The starting design is a nanobody that lies across helices and a loop of its target, a bacterial DUF1844 domain-containing protein.

Target: MEKHTTEPLDYPQVNFTNFVISLSTSALFQFGDFPEYEGGKAEKNLPAAKQTIDILDMLNEKTKGNLDQNEASLIQGVLYELKMRYVKEKV

Starting nanobody: QVQLQESGGGLVQAGGSLRLSCAASGTTDIILLAGWYRQAPGKEREFVATISYLGSTGYADSVKGRFTISRDNAKNTVYLQMNSLKPEDTAVYYCAVFFLLLLSEKYWGQGTQVTVSS

Modelled complex:
């Protein structure tokens, strides 16, 4: 029986893209879209989601001029979407 | 237009198996986070399983060891393998998805009926 291993390895490759993906996933759990881990209920934690967005903002700023086109488009797109979601949640 | 198409539901006897699919179309974006939910008549929708792009999975206690969530990123498709089915598993099963560059919106499928008879 497979659990979570449809990938060749149990651990993701270390690169900028996967790091941004990991933070994006954390934000979605913090917005309460899915239970963070088994057995729990989905629970909204907007302060934690804001912190995750601030981390991504800091990464975007610190990496200016040092990303390829795909990496830059990714982090900027993710930031836009998460900020839009955060605003939606605060209403 | 982004669409989720669920399939694989049906009628099956207790102890049997079904495999649900949730295929995304109308986008080249990746599925960042996906899950399956189910709703039996007169009950609240309940979480079944989740899978992230990077491979983390989670399951409701009621389905652990019987259900396996998986994904095929090349086909933009998420699967739920349901083994050792029980009448209690009878429900409409819904796929829910966040796409990486559409994180402000959660996408739902229309649902597929699973009926487990004794």

Residues are numbered sequentially along each chain, not by an antibody scheme. All structures and binding changes here are predictions, not measurements.

The binder's CDR1 leucines L32 and L33 rest on target L28 and its neighbors, while CDR2 covers target I21. In CDR3, F98 sits against target L28, D33 and F34, L100 and L103 reach target V78, and S104 hydrogen-bonds to target E81. The framework meets the target loop from D33 to E38.

Each swap alters the binder, and each mutant is compared with the template, the best design so far.

## Mutant 1

What does A34→P + F98→K do?

Prediction: The calculation strongly disfavors it. No reliable pose emerges. Binder A34 only grazed target F34, but F98 lay against target L28, D33 and F34. Proline may distort CDR1, or lysine may suit that largely nonpolar patch poorly.

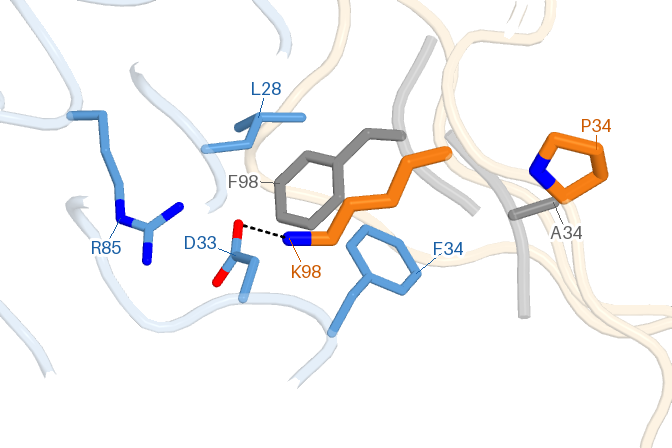
F98→K + A34→P near target L28, D33 and F34, with old side chains gray, new ones orange and target residues blue. Dashes in these pictures mark polar contacts in a single prediction; the description keeps to bonds found in a majority of the models.

## Mutant 2

How does G35→R + L103→F fare?

Prediction: Predicted affinity decreases sharply. The complex cannot be modelled with confidence. Binder G35 lay at the edge of target F34, and L103 fitted among target L28, V78, E81 and L82. Both replacements are larger, so either could cause crowding.

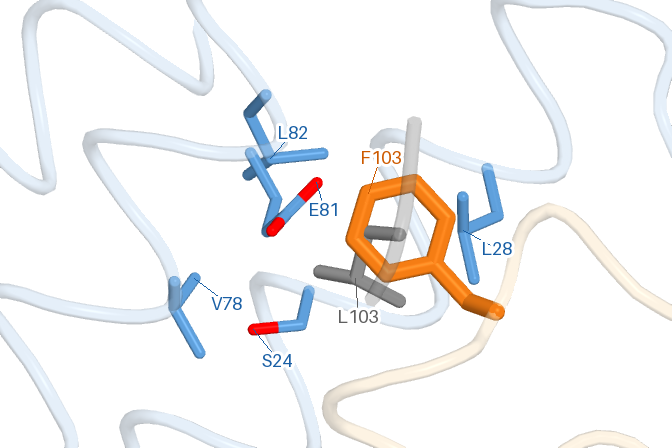
L103→F among target L28, V78, E81 and L82.

## Mutant 3

What follows from S104→G in CDR3?

Prediction: It is disfavored by the calculation. Serine hydrogen-bonded to target E81 through both side chain and backbone, whereas glycine only brushes target E81 and K88. Losing the hydroxyl and loosening the loop probably account for this.

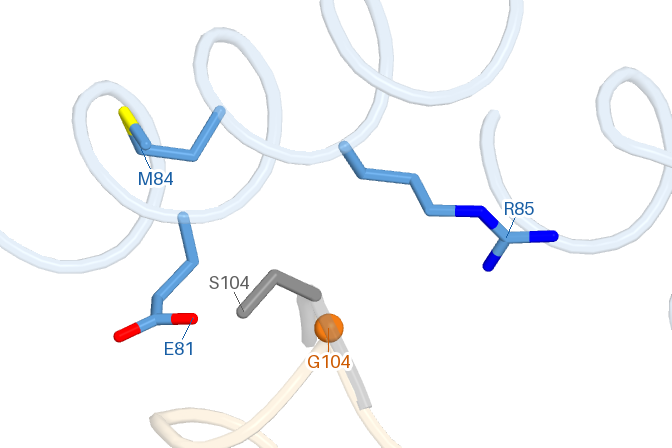
S104→G beside target E81, M84 and R85.

## Mutant 4

And L102→R, in the same loop?

Prediction: Predicted affinity increases, and this becomes the template. Leucine and arginine alike scarcely reach target E81, so contacts do not explain the gain. A positive charge near that acid, or one less exposed leucine, may help.

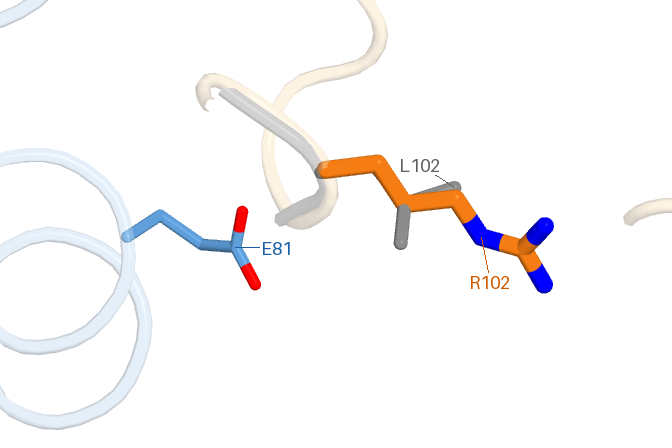
L102→R near target E81.

## Mutant 5

What happens with L32→V in CDR1?

Prediction: Predicted affinity is essentially unchanged, so the template stays. Leucine touched target I21, S24 and L28, and the shorter valine settles on target T25. Small gains and losses elsewhere may cancel.

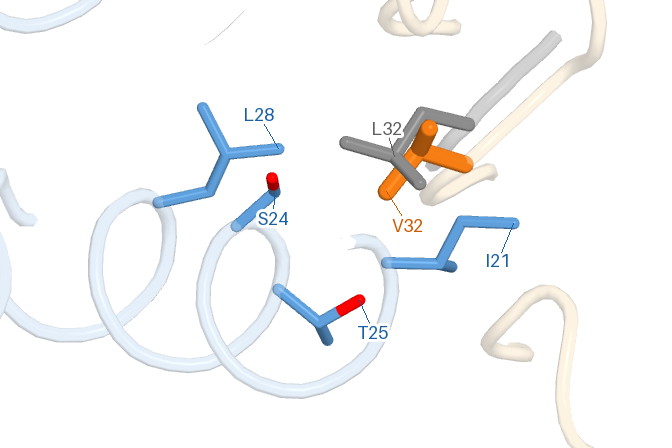
L32→V beside target I21, S24, T25 and L28.

## Mutant 6

How does CDR2 take L54→F + G58→A?

Prediction: The calculation favors the pair, and both swaps carry forward. Binder F54 retains contact with target P12 and I21 and trades target S22 for N18. Binder A58 meets target E38, where glycine had no stable contact. The backbone of binder Y59 now hydrogen-bonds to E38 too, and binder T50 reaches target F34. Either swap could supply the benefit.

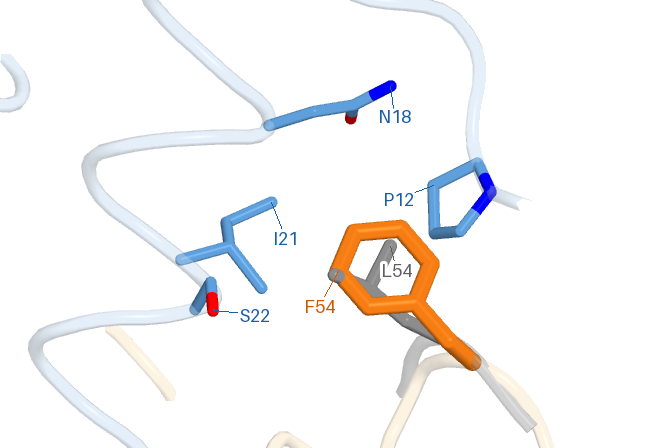
L54→F against target P12, N18, I21 and S22.

## Mutant 7

What comes of Y53→F + T57→K + L103→F?

Prediction: There is a large decrease in predicted affinity. Binder position 53 stays on target I21, and 57 remains peripheral. Binder F103 leaves target V78 and reaches target A27, F31 and R85. The pose shifts, and binder Y37 loses its hydrogen bond to the target D33 backbone. The bigger ring may displace the nanobody, though it is not tested alone.

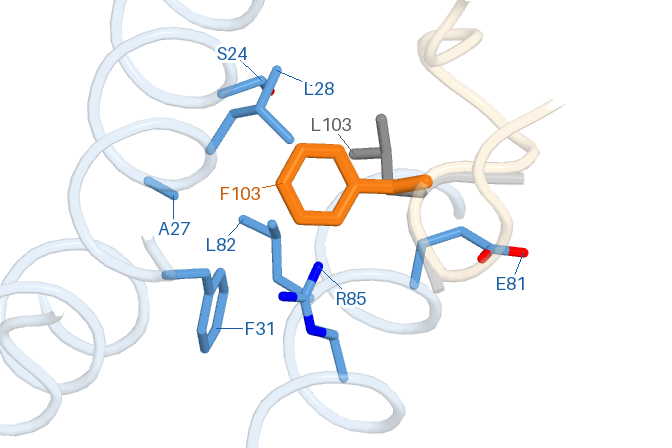
L103→F among target A27, L28, F31, E81, L82 and R85.

## Mutant 8

Where does L32→D + K106→Y lead?

Prediction: This mutant is heavily disfavored by the calculation. Binder D32 hydrogen-bonds to target S24 and T25 but gives up target I21. Binder Y106 keeps lysine's bond to the target D33 backbone and adds contact with target F34, while binder Y59 loses its bond to target E38. Burying a charge beside target L28 plausibly costs more than the new bonds return.

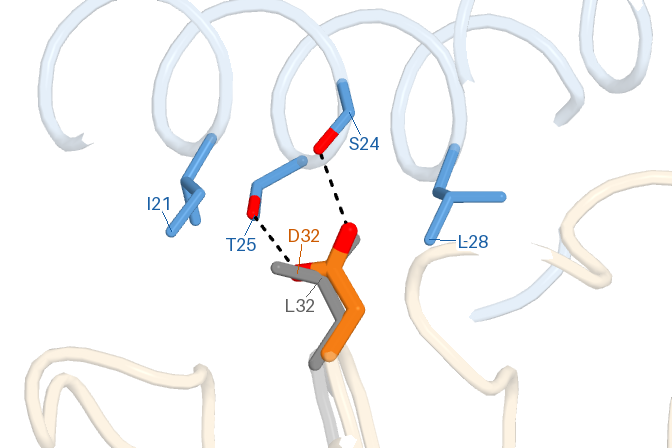
L32→D beside target I21, S24, T25 and L28.

## Mutant 9

What is the effect of S52→I + F54→S + F98→D?

Prediction: The calculation finds little difference, and the template is kept. Binder position 52 remains marginal, and S54 retains only target P12. Binder D98 loses target F34 and brings a like charge close to target D33. A new salt bridge from binder E105 to target K88 may offset these apparent costs.

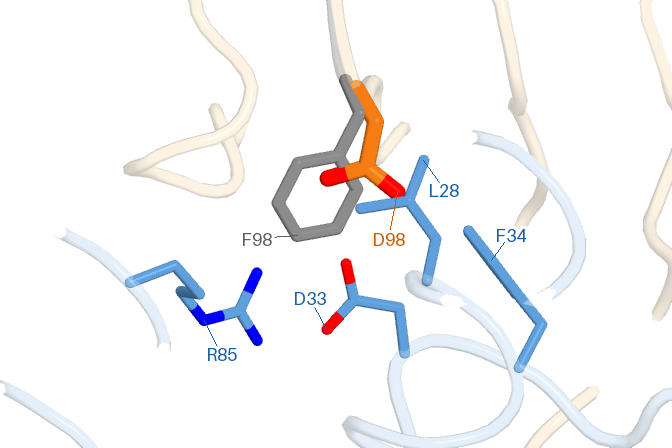
F98→D near target L28, D33, F34 and R85.

## Mutant 10

What about F98→H alone?

Prediction: Predicted affinity decreases. Histidine keeps phenylalanine's contacts with target L28, D33 and F34 and adds a hydrogen bond to D33. The contacts do not explain the decline.

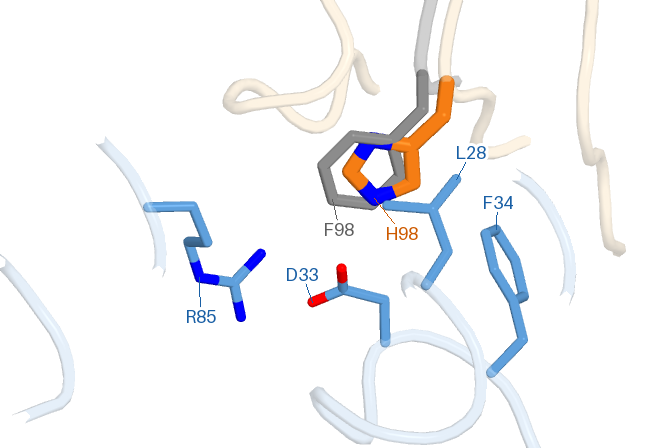
F98→H beside target L28, D33 and F34.

## Mutant 11

How does G35→K + L103→W compare?

Prediction: It is strongly disfavored by the calculation. No dependable pose is found. As in mutant 2, a long charged chain replaces glycine near target F34, and a ring replaces the leucine between target L28 and L82. Either site may lack room.

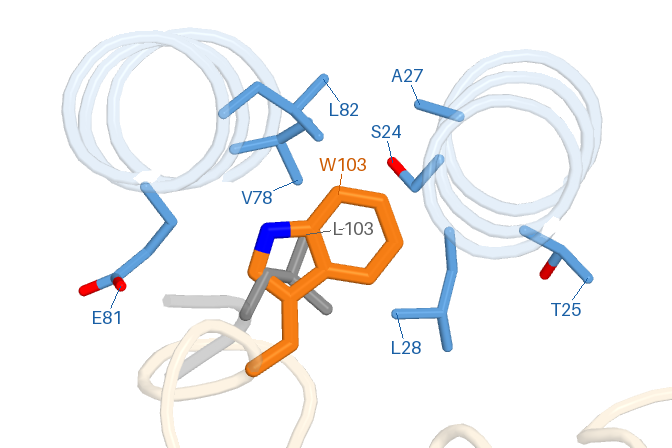
L103→W among target L28, V78, E81 and L82.

## Mutant 12

What does L32→V + F98→H + K106→L produce?

Prediction: Predicted affinity increases, and all three swaps enter the template. Binder V32 rests on target T25 and L28, and H98 touches target L28 and hydrogen-bonds to target D33. Binder L106 exchanges lysine's bond to the D33 backbone for packing against target D33 and F34.

Alone, L32→V was neutral on an earlier template and F98→H was disfavored. Leucine covering target F34 is therefore a plausible contributor, but the swaps may depend on one another.

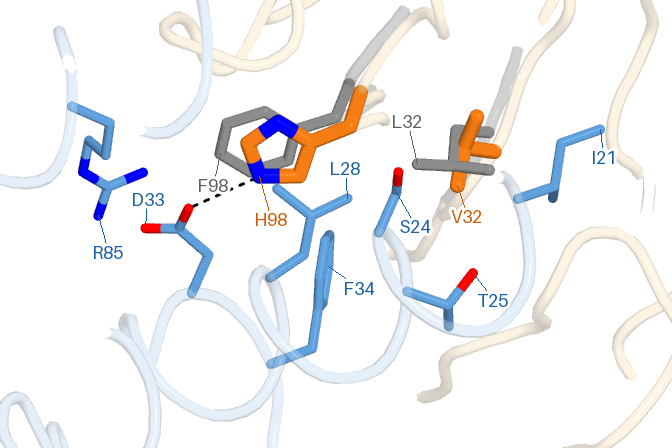
F98→H + L32→V near target T25, L28, D33 and F34.

## Mutant 13

What results from A34→W + L100→G + E105→L?

Prediction: Predicted affinity decreases steeply. Binder W34 hardly touches target F34, just like alanine, and L105 loses a faint contact with target K88. Binder G100 gives up leucine's packing on target I21 and L74, probably leaving a nonpolar patch uncovered.

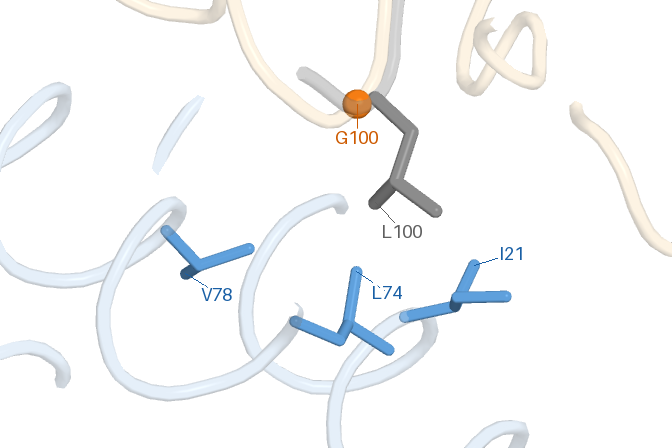
L100→G near target I21, L74 and V78.

## Mutant 14

How does G35→M fare by itself?

Prediction: The calculation disfavors it by a wide margin. Methionine presses on target F34, which glycine only skimmed, but binder T50 and A96 lose contact with that ring. Binder Y59 also loses its bond to target E38. Together with the arginine and lysine mutants, this suggests there is no room for a long side chain.

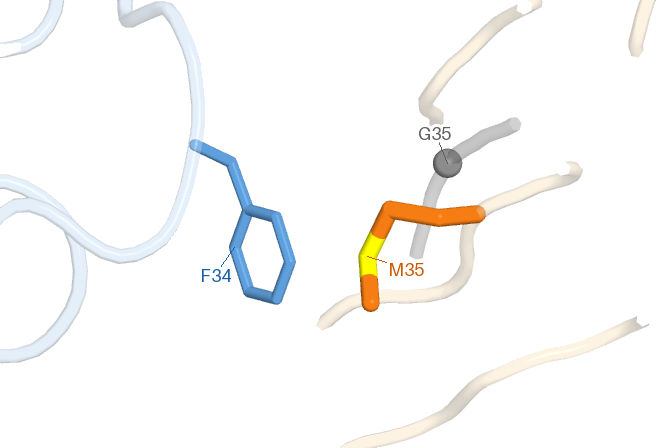
G35→M beside target F34.

## Mutant 15

What follows from A58→P + L100→K?

Prediction: A large decrease in predicted affinity. Binder P58 moves from target E38 to target E36 and Y37, and binder F47 loses target F34. Binder K100 still touches target I21 and L74, but sets a charge against them. Either that mismatch or a distorted CDR2 could be responsible.

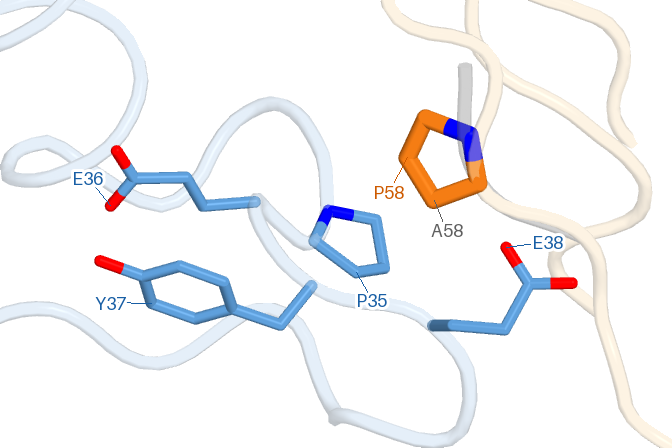
A58→P beside target P35, E36, Y37 and E38.

## Mutant 16

What does A34→W + T57→D do?

Prediction: The pair is disfavored by the calculation. Binder W34 again gains no real hold on target F34. Binder D57 loses threonine's light touch on target E38, and the bond from binder Y59 to E38 disappears. Repulsion from this acidic loop is possible, as is strain from the tryptophan.

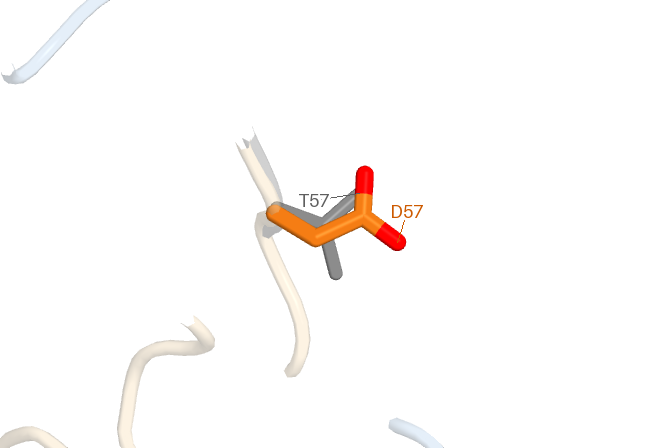
T57→D, with no target residue close enough to be drawn.

## What the target wants

The best design is mutant 12, which carries L32→V + L54→F + G58→A + F98→H + L102→R + K106→L. Its modelled interface is confident, and its predicted affinity is far above that of the start.

Final nanobody: QVQLQESGGGLVQAGGSLRLSCAASGTTDIIVLAGWYRQAPGKEREFVATISYFGSTAYADSVKGRFTISRDNAKNTVYLQMNSLKPEDTAVYYCAVHFLLRLSELYWGQGTQVTVSS

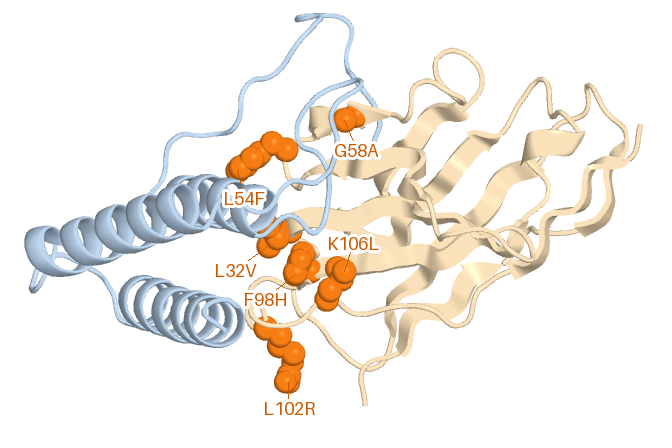
The final complex, with the target pale blue, the binder pale orange and side chains that differ from the start as orange spheres.

The predictions favor nonpolar cover for the target's helices. Binder V32 and L33 lie on target L28, Y53 and F54 on target I21, L100 on target I21 and L74, and L103 among target L28, V78 and L82. At target E81, they favor binder S104 for its hydrogen bonds and arginine over leucine at nearby position 102.

The target loop appears to want nonpolar and aromatic groups around its F34, supplied by binder L33, Y37, F47 and L106, with glycine at 35 leaving room. Binder Y37 and H98 hydrogen-bond to target D33, although histidine is favored only in combination. Binder A58, the Y59 backbone and a salt bridge from K64 hold target E38.

The calculations argue most directly against a long side chain at binder position 35 and glycine at 104. With less certainty, since these swaps came with others, they discourage aromatics at 103, aspartate at 32 or 57, glycine or lysine at 100, proline at 34 or 58, and tryptophan at 34. An added contact or hydrogen bond does not by itself raise predicted affinity.